An arginine in one of the target's β-strands marked the site on this HTH LuxR-type domain-containing protein, with helices and loops around it. The binder was a 113-residue nanobody, numbered sequentially rather than by an antibody scheme. All structures and effects described here were model predictions, and none was tested in the laboratory.

Target sequence: MELVKHSEHDEALANTIKALATVELPRQFSALVRGLAAFDNLIIIAYHGEHRPTVLYREFTDPVVYLPMDNQYLGGAYLLDPFYHEHLKGDVRGVRRLMDVAPDHFRRTHYYNNYYKQTTLLDEVAVFATITNNITLTACFGRDRSSGSSFGKREIQALRRHEMSLSALLETHWRDYRCQDAAGASSEPLEKRLREALEQEHGIRLSPRQAEVALFILRGHSSLAIGLHLEVSTQTVKVFRRQLYAKCNISSQAELFALLMPLFARLTAHG

Starting nanobody: DVQLQASGGGSVQAGGSLRLSCVASQNISPNYDMGWYRQVPGSQRERVALIFGDYTDYAGSVEGRFTISRDNAKNSIYLQMNNLKPEDSAVYYCRASVRRDYWGQGTQVTVSS

Predicted structure:
């Protein structure tokens, strides 16, 4: 049993290496990972700066997992994804589990309870690879309603034992990948662009701090965590939240989400 | 390398139909996204239709009128366009997202009122 499983892994790795730079790589990569962990779906996404991500490959048991992808996720909701924020750190590689890198109130967000739940995902693990020009590849493996269970400790450990080779395979395969939408990319921070869009579209003038707080709230940071990021007290953050909500004439995160998501779609578009 | 050849464009009166074809130079697994985009001079390309596996997604402006399909045996995708409107006039491009983005050369669709 142990000898057979070792031989099967080594053979799957050899098959994946042989598939580098061919259309077969993602399928062989998927087979290699199946020897380490069970999963219901795989999506490979390229992130480039703050631009709209590109889907490079999908594999699924139940395609419902990806139905909101093209209208909601790629249209701006990706800005709220903890995996997108791992990309923004730069030079990221190895395995990350979504809930291990998510902010402390992520499960309370409108994004999690509405968008993410539409995907039917129960658990998500990604292999990260950094490519030229601050492009990050993520191979996201999911457990969805098809299996009805999360990844176990043994599976996570197996993935982490091989994380550098898994990242290297992605990096090597997509080494020459180029993002065609980089032309005309904005260098301005998302917060500033959001403030300008809010004023232009809704007549709402937020301070820089209020806009930053809005983004942290949507991403699922607690008032304590926001205070640490902004170097202010938790009480000061609560004041910023009240002022933000008053200026926007809203009373809930769901209303904040509804206000900002259409603006994200416009802000991530490029021409 | 993948090469995509788009065809089937032409001129038609409003309310008419056209069927676009896109032939790939090699077999492309259903696990890769393929789709149709359109572009009017001076505007960005917009996605019209997407197919992955057996599932499809459409721009709101064409939903119910356009149908994307795939024939794996012919390495082809199609766009059936019904009840065409003058605002559907554009150059239509097929796309395959494989190791990189591959685009067809485009086929012109002109809808007269």
């Amino acid at each position: 049993m142990e000898l057979v499983k070792h031989s099967e892994h080594d053979e799957a790795l050899a098959n994946t290496i042989k598939a580098l730079a061919t259309v077969e790589l993602p399928r062989q990569f998927s087979a290699l990972v199946r020897g380490l962990a069970a999963f219901d779906n795989l999506i490979i996404i390229a992130y480039h700066g703050e631009h709209r991500p590109t889907v490079l490959y999908r594999e699924f048991t139940d395609p419902v997992v990806y139905l909101p992808m093209d209208n909601q996720y790629l249209g701006g909701a990706y800005l709220l994804d903890p995996f997108y924020h791992e990309h923004l750190k730069g030079d990221v590689r190895g395995v990350r589990r979504l809930m291990d890198v998510a902010p402390d109130h992520f499960r309370r967000t409108h994004y999690y309870n509405n968008y993410y739940k539409q995907t039917t995902l129960l658990d998500e693990v990604a292999v990260f690879a950094t490519i030229t020009n601050n492009i990050t590849l993520t191979a996201c493996f999911g457990r969805d309603r098809s299996s009805g269970s999360s990844f176990g400790k043994r599976e996570i450990q197996a993935l982490r034992r091989h994380e550098m080779s898994l990242s290297a395979l992605l990096e090597t395969h997509w080494r020459d990948y180029r993002c065609q939408d980089a032309a005309g990319a904005s260098s301005e921070p998302l917060e500033k662009r959001l403030r300008e869009a809010l004023e232009q579209e809704h007549g709402i003038r937020l301070s820089p701090r209020q806009a930053e707080v809005a983004l942290f709230i949507l991403r699922g940071h607690s008032s304590l965590a926001i205070g640490l990021h902004l170097e202010v007290s938790t009480q000061t953050v609560k004041v910023f939240r009240r002022q933000l909500y008053a200026k926007c004439n809203i009373s809930s995160q769901a209303e904040l989400f509804a206000l900002l998501m259409p603006l994200f779609a416009r802000l991530t578009a490029h021409g | 390398d993948v090469q995509l050849q788009a065809s089937g464009g032409g001129s038609v009166q409003a309310g008419g139909s056209l069927r676009l074809s896109c032939v790939a130079s090699q077999n492309i697994s259903p696990n890769y996204d393929m789709g149709w985009y359109r572009q009017v001079p001076g505007s960005q390309r917009e996605r019209v239709a997407l197919i992955f596996g057996d599932y499809t997604d459409y721009a709101g402006s064409v939903e119910g009128r356009f149908t994307i399909s795939r024939d794996n045996a012919k390495n082809s995708i199609y766009l059936q366009m019904n009840n065409l409107k003058p605002e559907d006039s554009a150059v239509y491009y097929c796309r395959a997202s494989v190791r990189r983005d591959y685009w067809g050369q485009g086929t012109q669709v002109t809808v007269s009122s």

In the starting complex, the target's Arg58 formed a salt bridge with Asp33 of the nanobody's CDR1. CDR2 lay against the target's Phe60, Pro63 and Asp70, and CDR3 reached Ala21, Val23 and His173. Each mutant was built from, and compared with, the working design, meaning the best one so far.

## Mutant 1: S97T

S97T, in CDR3, raised predicted affinity and was kept. Ser97 had hydrogen-bonded to the backbone of target Val55, whereas Thr97 rested against target Leu56. The added methyl group probably made a nonpolar contact worth more than the lost bond.

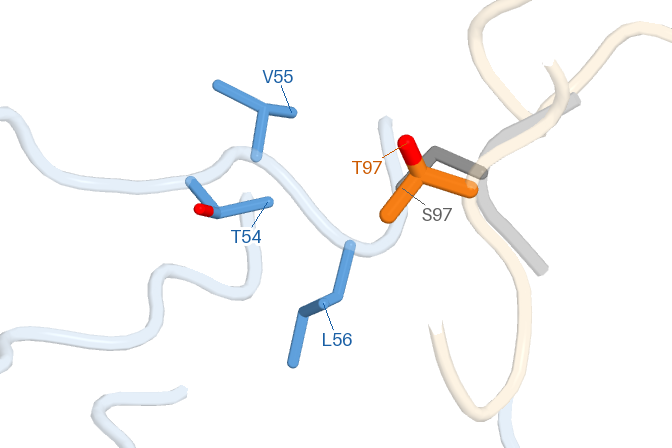
S97T beside Thr54, Val55 and Leu56, with the old side chain gray, the new one orange and target residues blue. Only one of the repeated predictions is pictured each time, with dashes for its possible hydrogen bonds; the text follows the consensus of the predictions, so the two can differ.

## Mutant 2: N31Y

With N31Y, in CDR1, predicted affinity fell, and Asn31 was retained. Both residues touched target Tyr57 and paired backbone to backbone with Arg58. Tyrosine added contact with Arg58 and Glu59 but lost the hydrogen bond from the asparagine side chain to the Arg58 backbone, apparently a poor exchange.

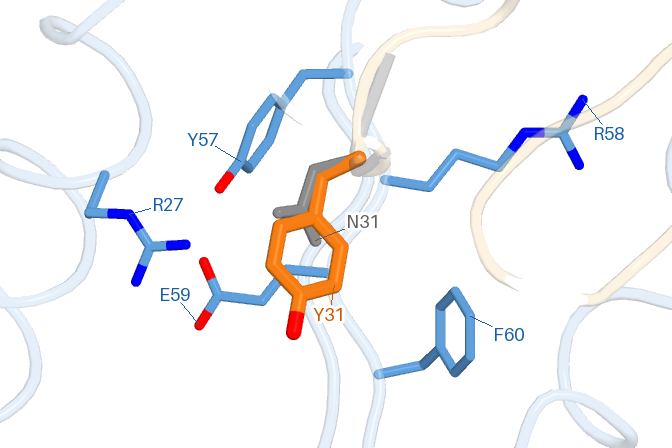
N31Y near target Tyr57, Arg58 and Glu59.

## Mutant 3: F52W+R99L

Predicted affinity rose with F52W+R99L, and both mutations entered the working design. In CDR2, Phe52 had contacted target Arg58, Phe60 and Tyr66. The larger Trp52 also reached Pro63 and Leu67 and hydrogen-bonded to Asp70, which a phenyl ring cannot do. In CDR3, Leu99 preserved the contacts of Arg99 with target Ala21 and His173 but lost a backbone hydrogen bond to Trp174. Framework Arg47 gained a hydrogen bond to target Asn71. Neither mutation was tried alone, so the credit could not be divided.

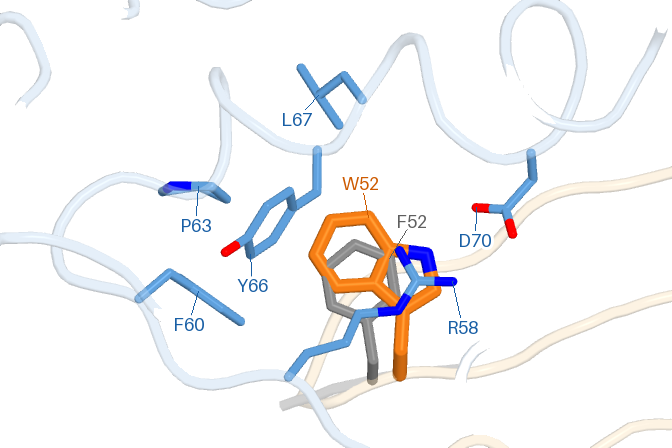
F52W among target Arg58, Phe60, Pro63, Tyr66, Leu67 and Asp70.

## Mutant 4: N31Y

N31Y, tried on the updated working design, again lowered predicted affinity and was discarded. Tyrosine once more traded the side-chain hydrogen bond to the backbone of target Arg58 for broader contact, and the nanobody's Asp57 also lost touch with target Asp70. The repeat suggested that a small polar group suited this strand better than a ring.

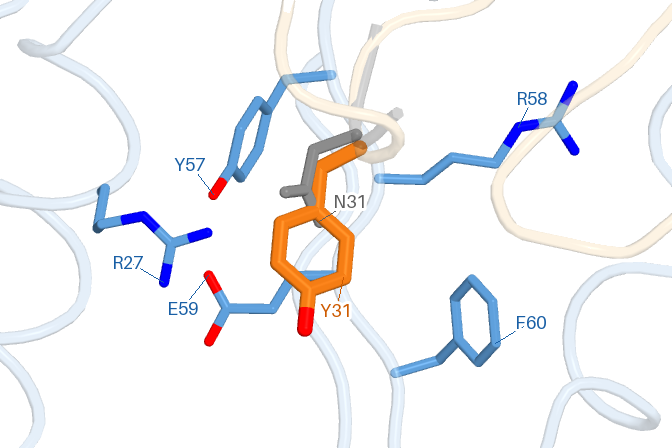
N31Y beside target Tyr57, Arg58 and Glu59.

## Mutant 5: Y32R

The CDR1 mutation Y32R sent predicted affinity down sharply and was dropped. Tyr32 had nestled against target Val23, Pro26 and Tyr57 while hydrogen-bonding to the Val23 backbone. The mutant could not be placed reliably, so its contacts were unknown. A flexible, charged side chain was plausibly a poor substitute on this largely nonpolar patch.

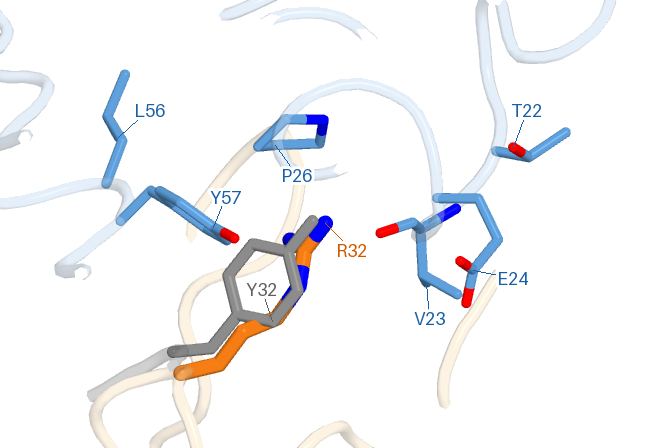
Y32R laid onto the earlier design's pose, near target Val23, Pro26 and Tyr57.

## Mutant 6: Y32G

Y32G caused a large fall in predicted affinity, so Tyr32 stayed. Glycine lost the tyrosine's contacts and only grazed target Leu56, while the nanobody's Trp52 parted from target Leu67. New hydrogen bonds from CDR3 to target Thr54, Val55 and Trp174 seemingly could not make up for the vacated patch.

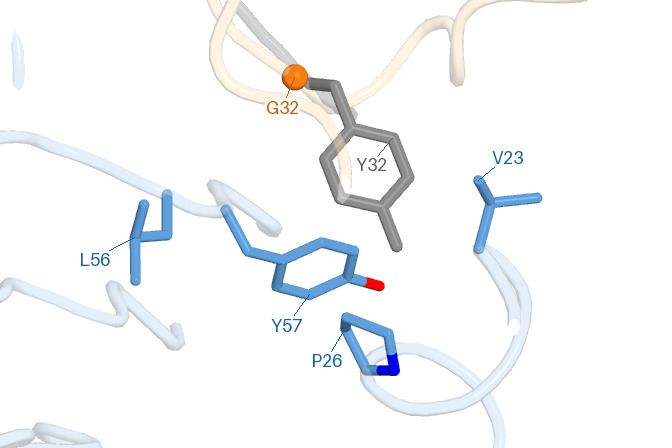
Y32G with target Val23, Pro26, Leu56 and Tyr57.

## Mutant 7: D57T

A rise in predicted affinity followed D57T, in CDR2, and the mutation was carried forward. The nanobody's Asp57 had held a negative charge close to target Asp70. Thr57 kept the contact and added a hydrogen bond to that carboxylate. Replacing repulsion with a neutral donor probably explained the gain, which came although Val98 in CDR3 lost a backbone hydrogen bond to target Trp174.

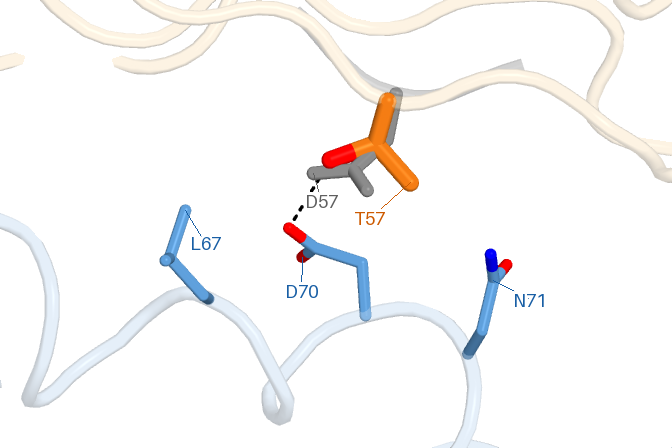
D57T next to target Leu67, Asp70 and Asn71.

## Mutant 8: L99I

L99I left predicted affinity about the same and was not adopted. Like leucine, Ile99 lay against target Ala21 and His173, and it also touched Thr22. This surface appeared to accept either branched aliphatic shape.

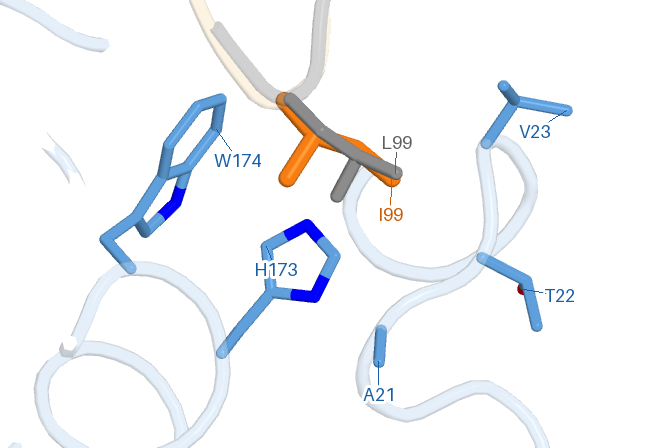
L99I near target Ala21, Thr22 and His173.

## Mutant 9: T97H

Predicted affinity fell with T97H, and threonine was retained. His97 leaned on target Thr54 instead of Leu56. Nearby, the nanobody's Leu99 exchanged target His173 for Thr22, and framework Gln44 gained a hydrogen bond to the backbone of target Gly184. The imidazole may have been too bulky to sit where threonine had, shifting CDR3.

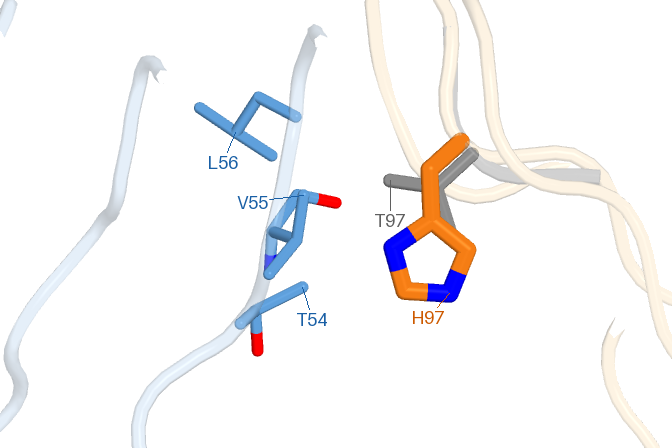
T97H alongside target Thr54, Val55 and Leu56.

## Mutant 10: L50D

L50D, in CDR2, lowered predicted affinity and was set aside. Leu50 had rested against target Asp70, whereas Asp50 brought a like charge close to it, and framework Arg47 lost its hydrogen bond to the Asp70 backbone. Repulsion probably outweighed new contacts with target Val55, Trp174 and Gly184, mirroring the result of D57T.

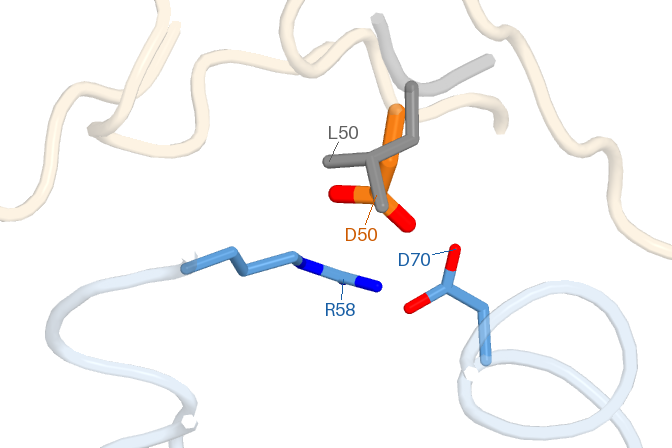
L50D near target Arg58 and Asp70.

## Mutant 11: Y58S

After Y58S, in CDR2, predicted affinity was essentially unchanged, and the working design kept its tyrosine. Either residue hydrogen-bonded to target Asn71 through its own backbone, which presumably made the side chain unimportant.

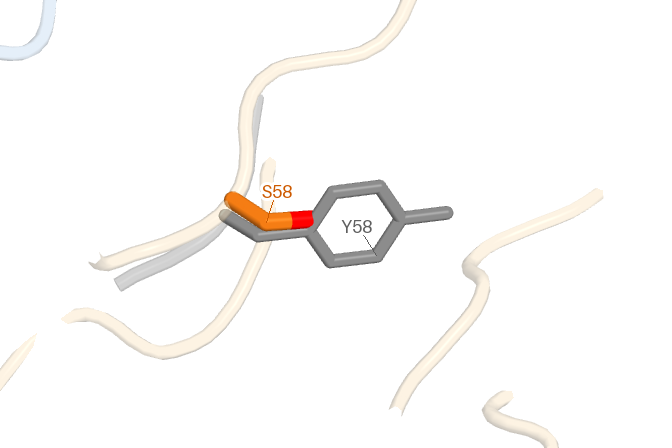
Y58S, with no target residue close enough to be drawn.

## Mutant 12: L99G

For L99G, predicted affinity fell, and leucine remained. Gly99 made a backbone hydrogen bond to target Trp174 but gave up the contacts with Ala21 and His173. Together with L99I, this implied that the position needed enough side chain to cover that surface.

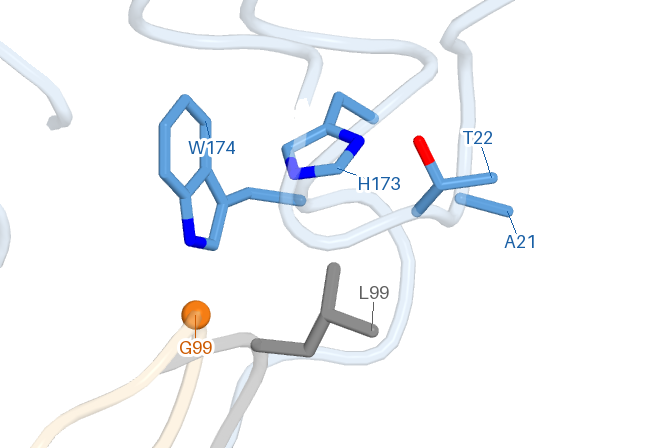
L99G with target Ala21, His173 and Trp174.

## Mutant 13: R100F

R100F, in CDR3, made no appreciable difference to predicted affinity and was not kept. Arg100 had only brushed target Tyr177, while Phe100 settled against both Asp176 and Tyr177. The contacts did not explain why this closer fit brought no gain.

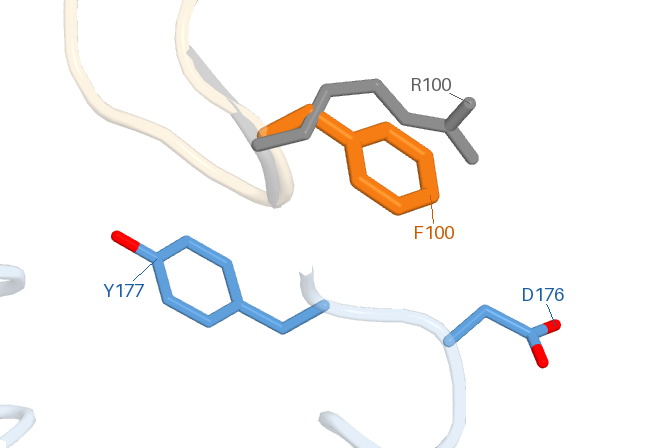
R100F beside target Asp176 and Tyr177.

## Mutant 14: Y32S

Predicted affinity dropped steeply with Y32S, which was discarded. Serine lost the ring contacts with target Pro26 and Tyr57 and the hydrogen bond to the Val23 backbone, and scarcely met Leu56. The nanobody's Thr97 left target Leu56, and new contacts formed with target Val55 and Trp174. A hydroxyl without the ring's reach and bulk was apparently insufficient.

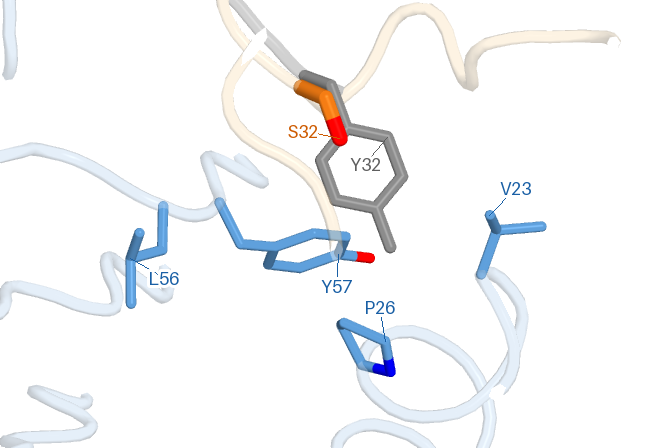
Y32S near target Val23, Pro26, Leu56 and Tyr57.

## Mutant 15: Y32F+T57Y

Y32F+T57Y brought a large fall in predicted affinity, and neither mutation was retained. Phe32 lay against target Val23, Pro26 and Tyr57 but had no hydroxyl to bond to the Val23 backbone. In CDR2, the new tyrosine contacted target Asp70 and Asn71 without threonine's hydrogen bond to Asp70. Framework Arg47 traded its bond to target Asn71 for a salt bridge with Asp70, while the nanobody's Leu50 and Trp52 lost contact with target Asp70 and Leu67, respectively. Either mutation, or both, could have been responsible.

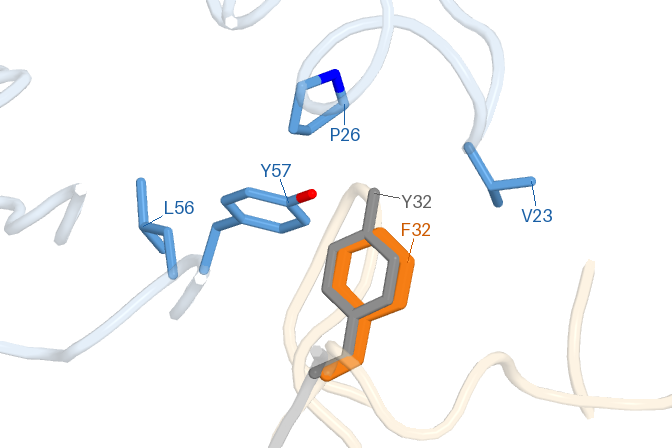
Y32F against target Val23, Pro26 and Tyr57.

## Mutant 16: V98I

With V98I, in CDR3, predicted affinity held roughly steady, and valine was kept. Ile98 preserved the contact with target Val23 and added a backbone hydrogen bond to Trp174, while the nanobody's Thr97 moved from target Leu56 to Thr54. These changes may have offset one another.

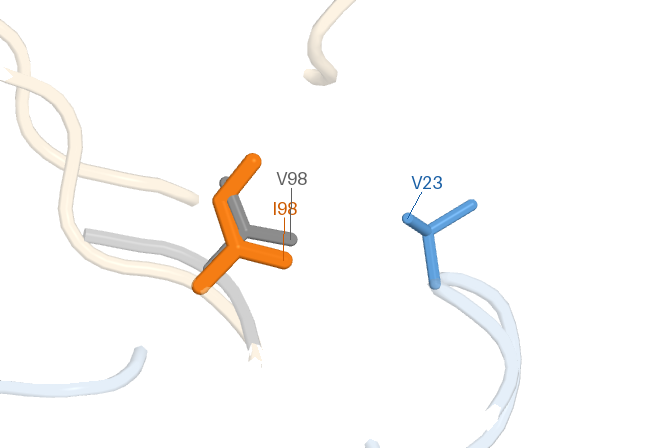
V98I beside target Val23.

## The resulting design

The best design overall was mutant 7, carrying F52W+D57T+S97T+R99L. Its predicted affinity was far above that of the starting nanobody, and its interface was modelled with confidence.

Final sequence: DVQLQASGGGSVQAGGSLRLSCVASQNISPNYDMGWYRQVPGSQRERVALIWGDYTTYAGSVEGRFTISRDNAKNSIYLQMNNLKPEDSAVYYCRATVLRDYWGQGTQVTVSS

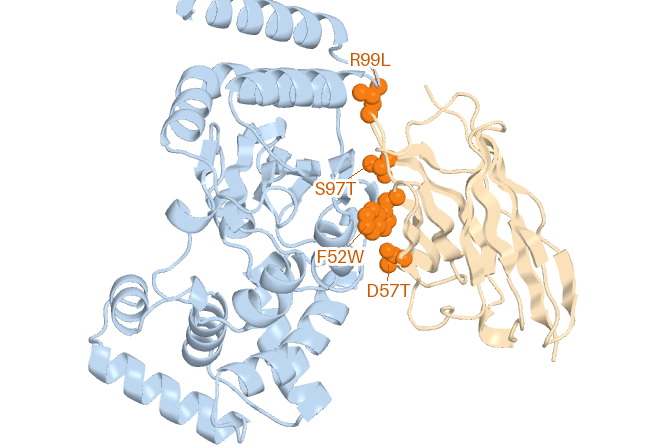
The whole final complex, with the target pale blue, the nanobody pale orange and side chains that differ from the start as orange spheres.

## What the predictions favored

In CDR1, the predictions favored tyrosine at position 32, with its ring against target Pro26 and Tyr57 and its hydroxyl at the Val23 backbone. Small or positively charged replacements were very costly, and phenylalanine was never assessed alone. Position 31 did better with asparagine, bonded to the backbone of target Arg58, than with tyrosine. The salt bridge from the nanobody's Asp33 to Arg58 persisted but was not probed.

In CDR2, target Asp70 called for neutral neighbours, with leucine at position 50 and a small hydrogen-bond donor such as threonine at 57. Aspartate was best avoided at both. Tryptophan at 52 spanned the surface from target Arg58 to Leu67 and bonded to Asp70, although its benefit was seen only together with R99L.

In CDR3, the predictions favored compact threonine at 97 against target Leu56, over serine or histidine. Valine or isoleucine suited 98 against target Val23, and leucine or isoleucine, but not glycine, suited 99 against target Ala21 and His173. The nanobody's positions 58 and 100 tolerated the substitutions tried. New hydrogen bonds elsewhere generally did not rescue predicted affinity once a well-fitted side chain had been removed.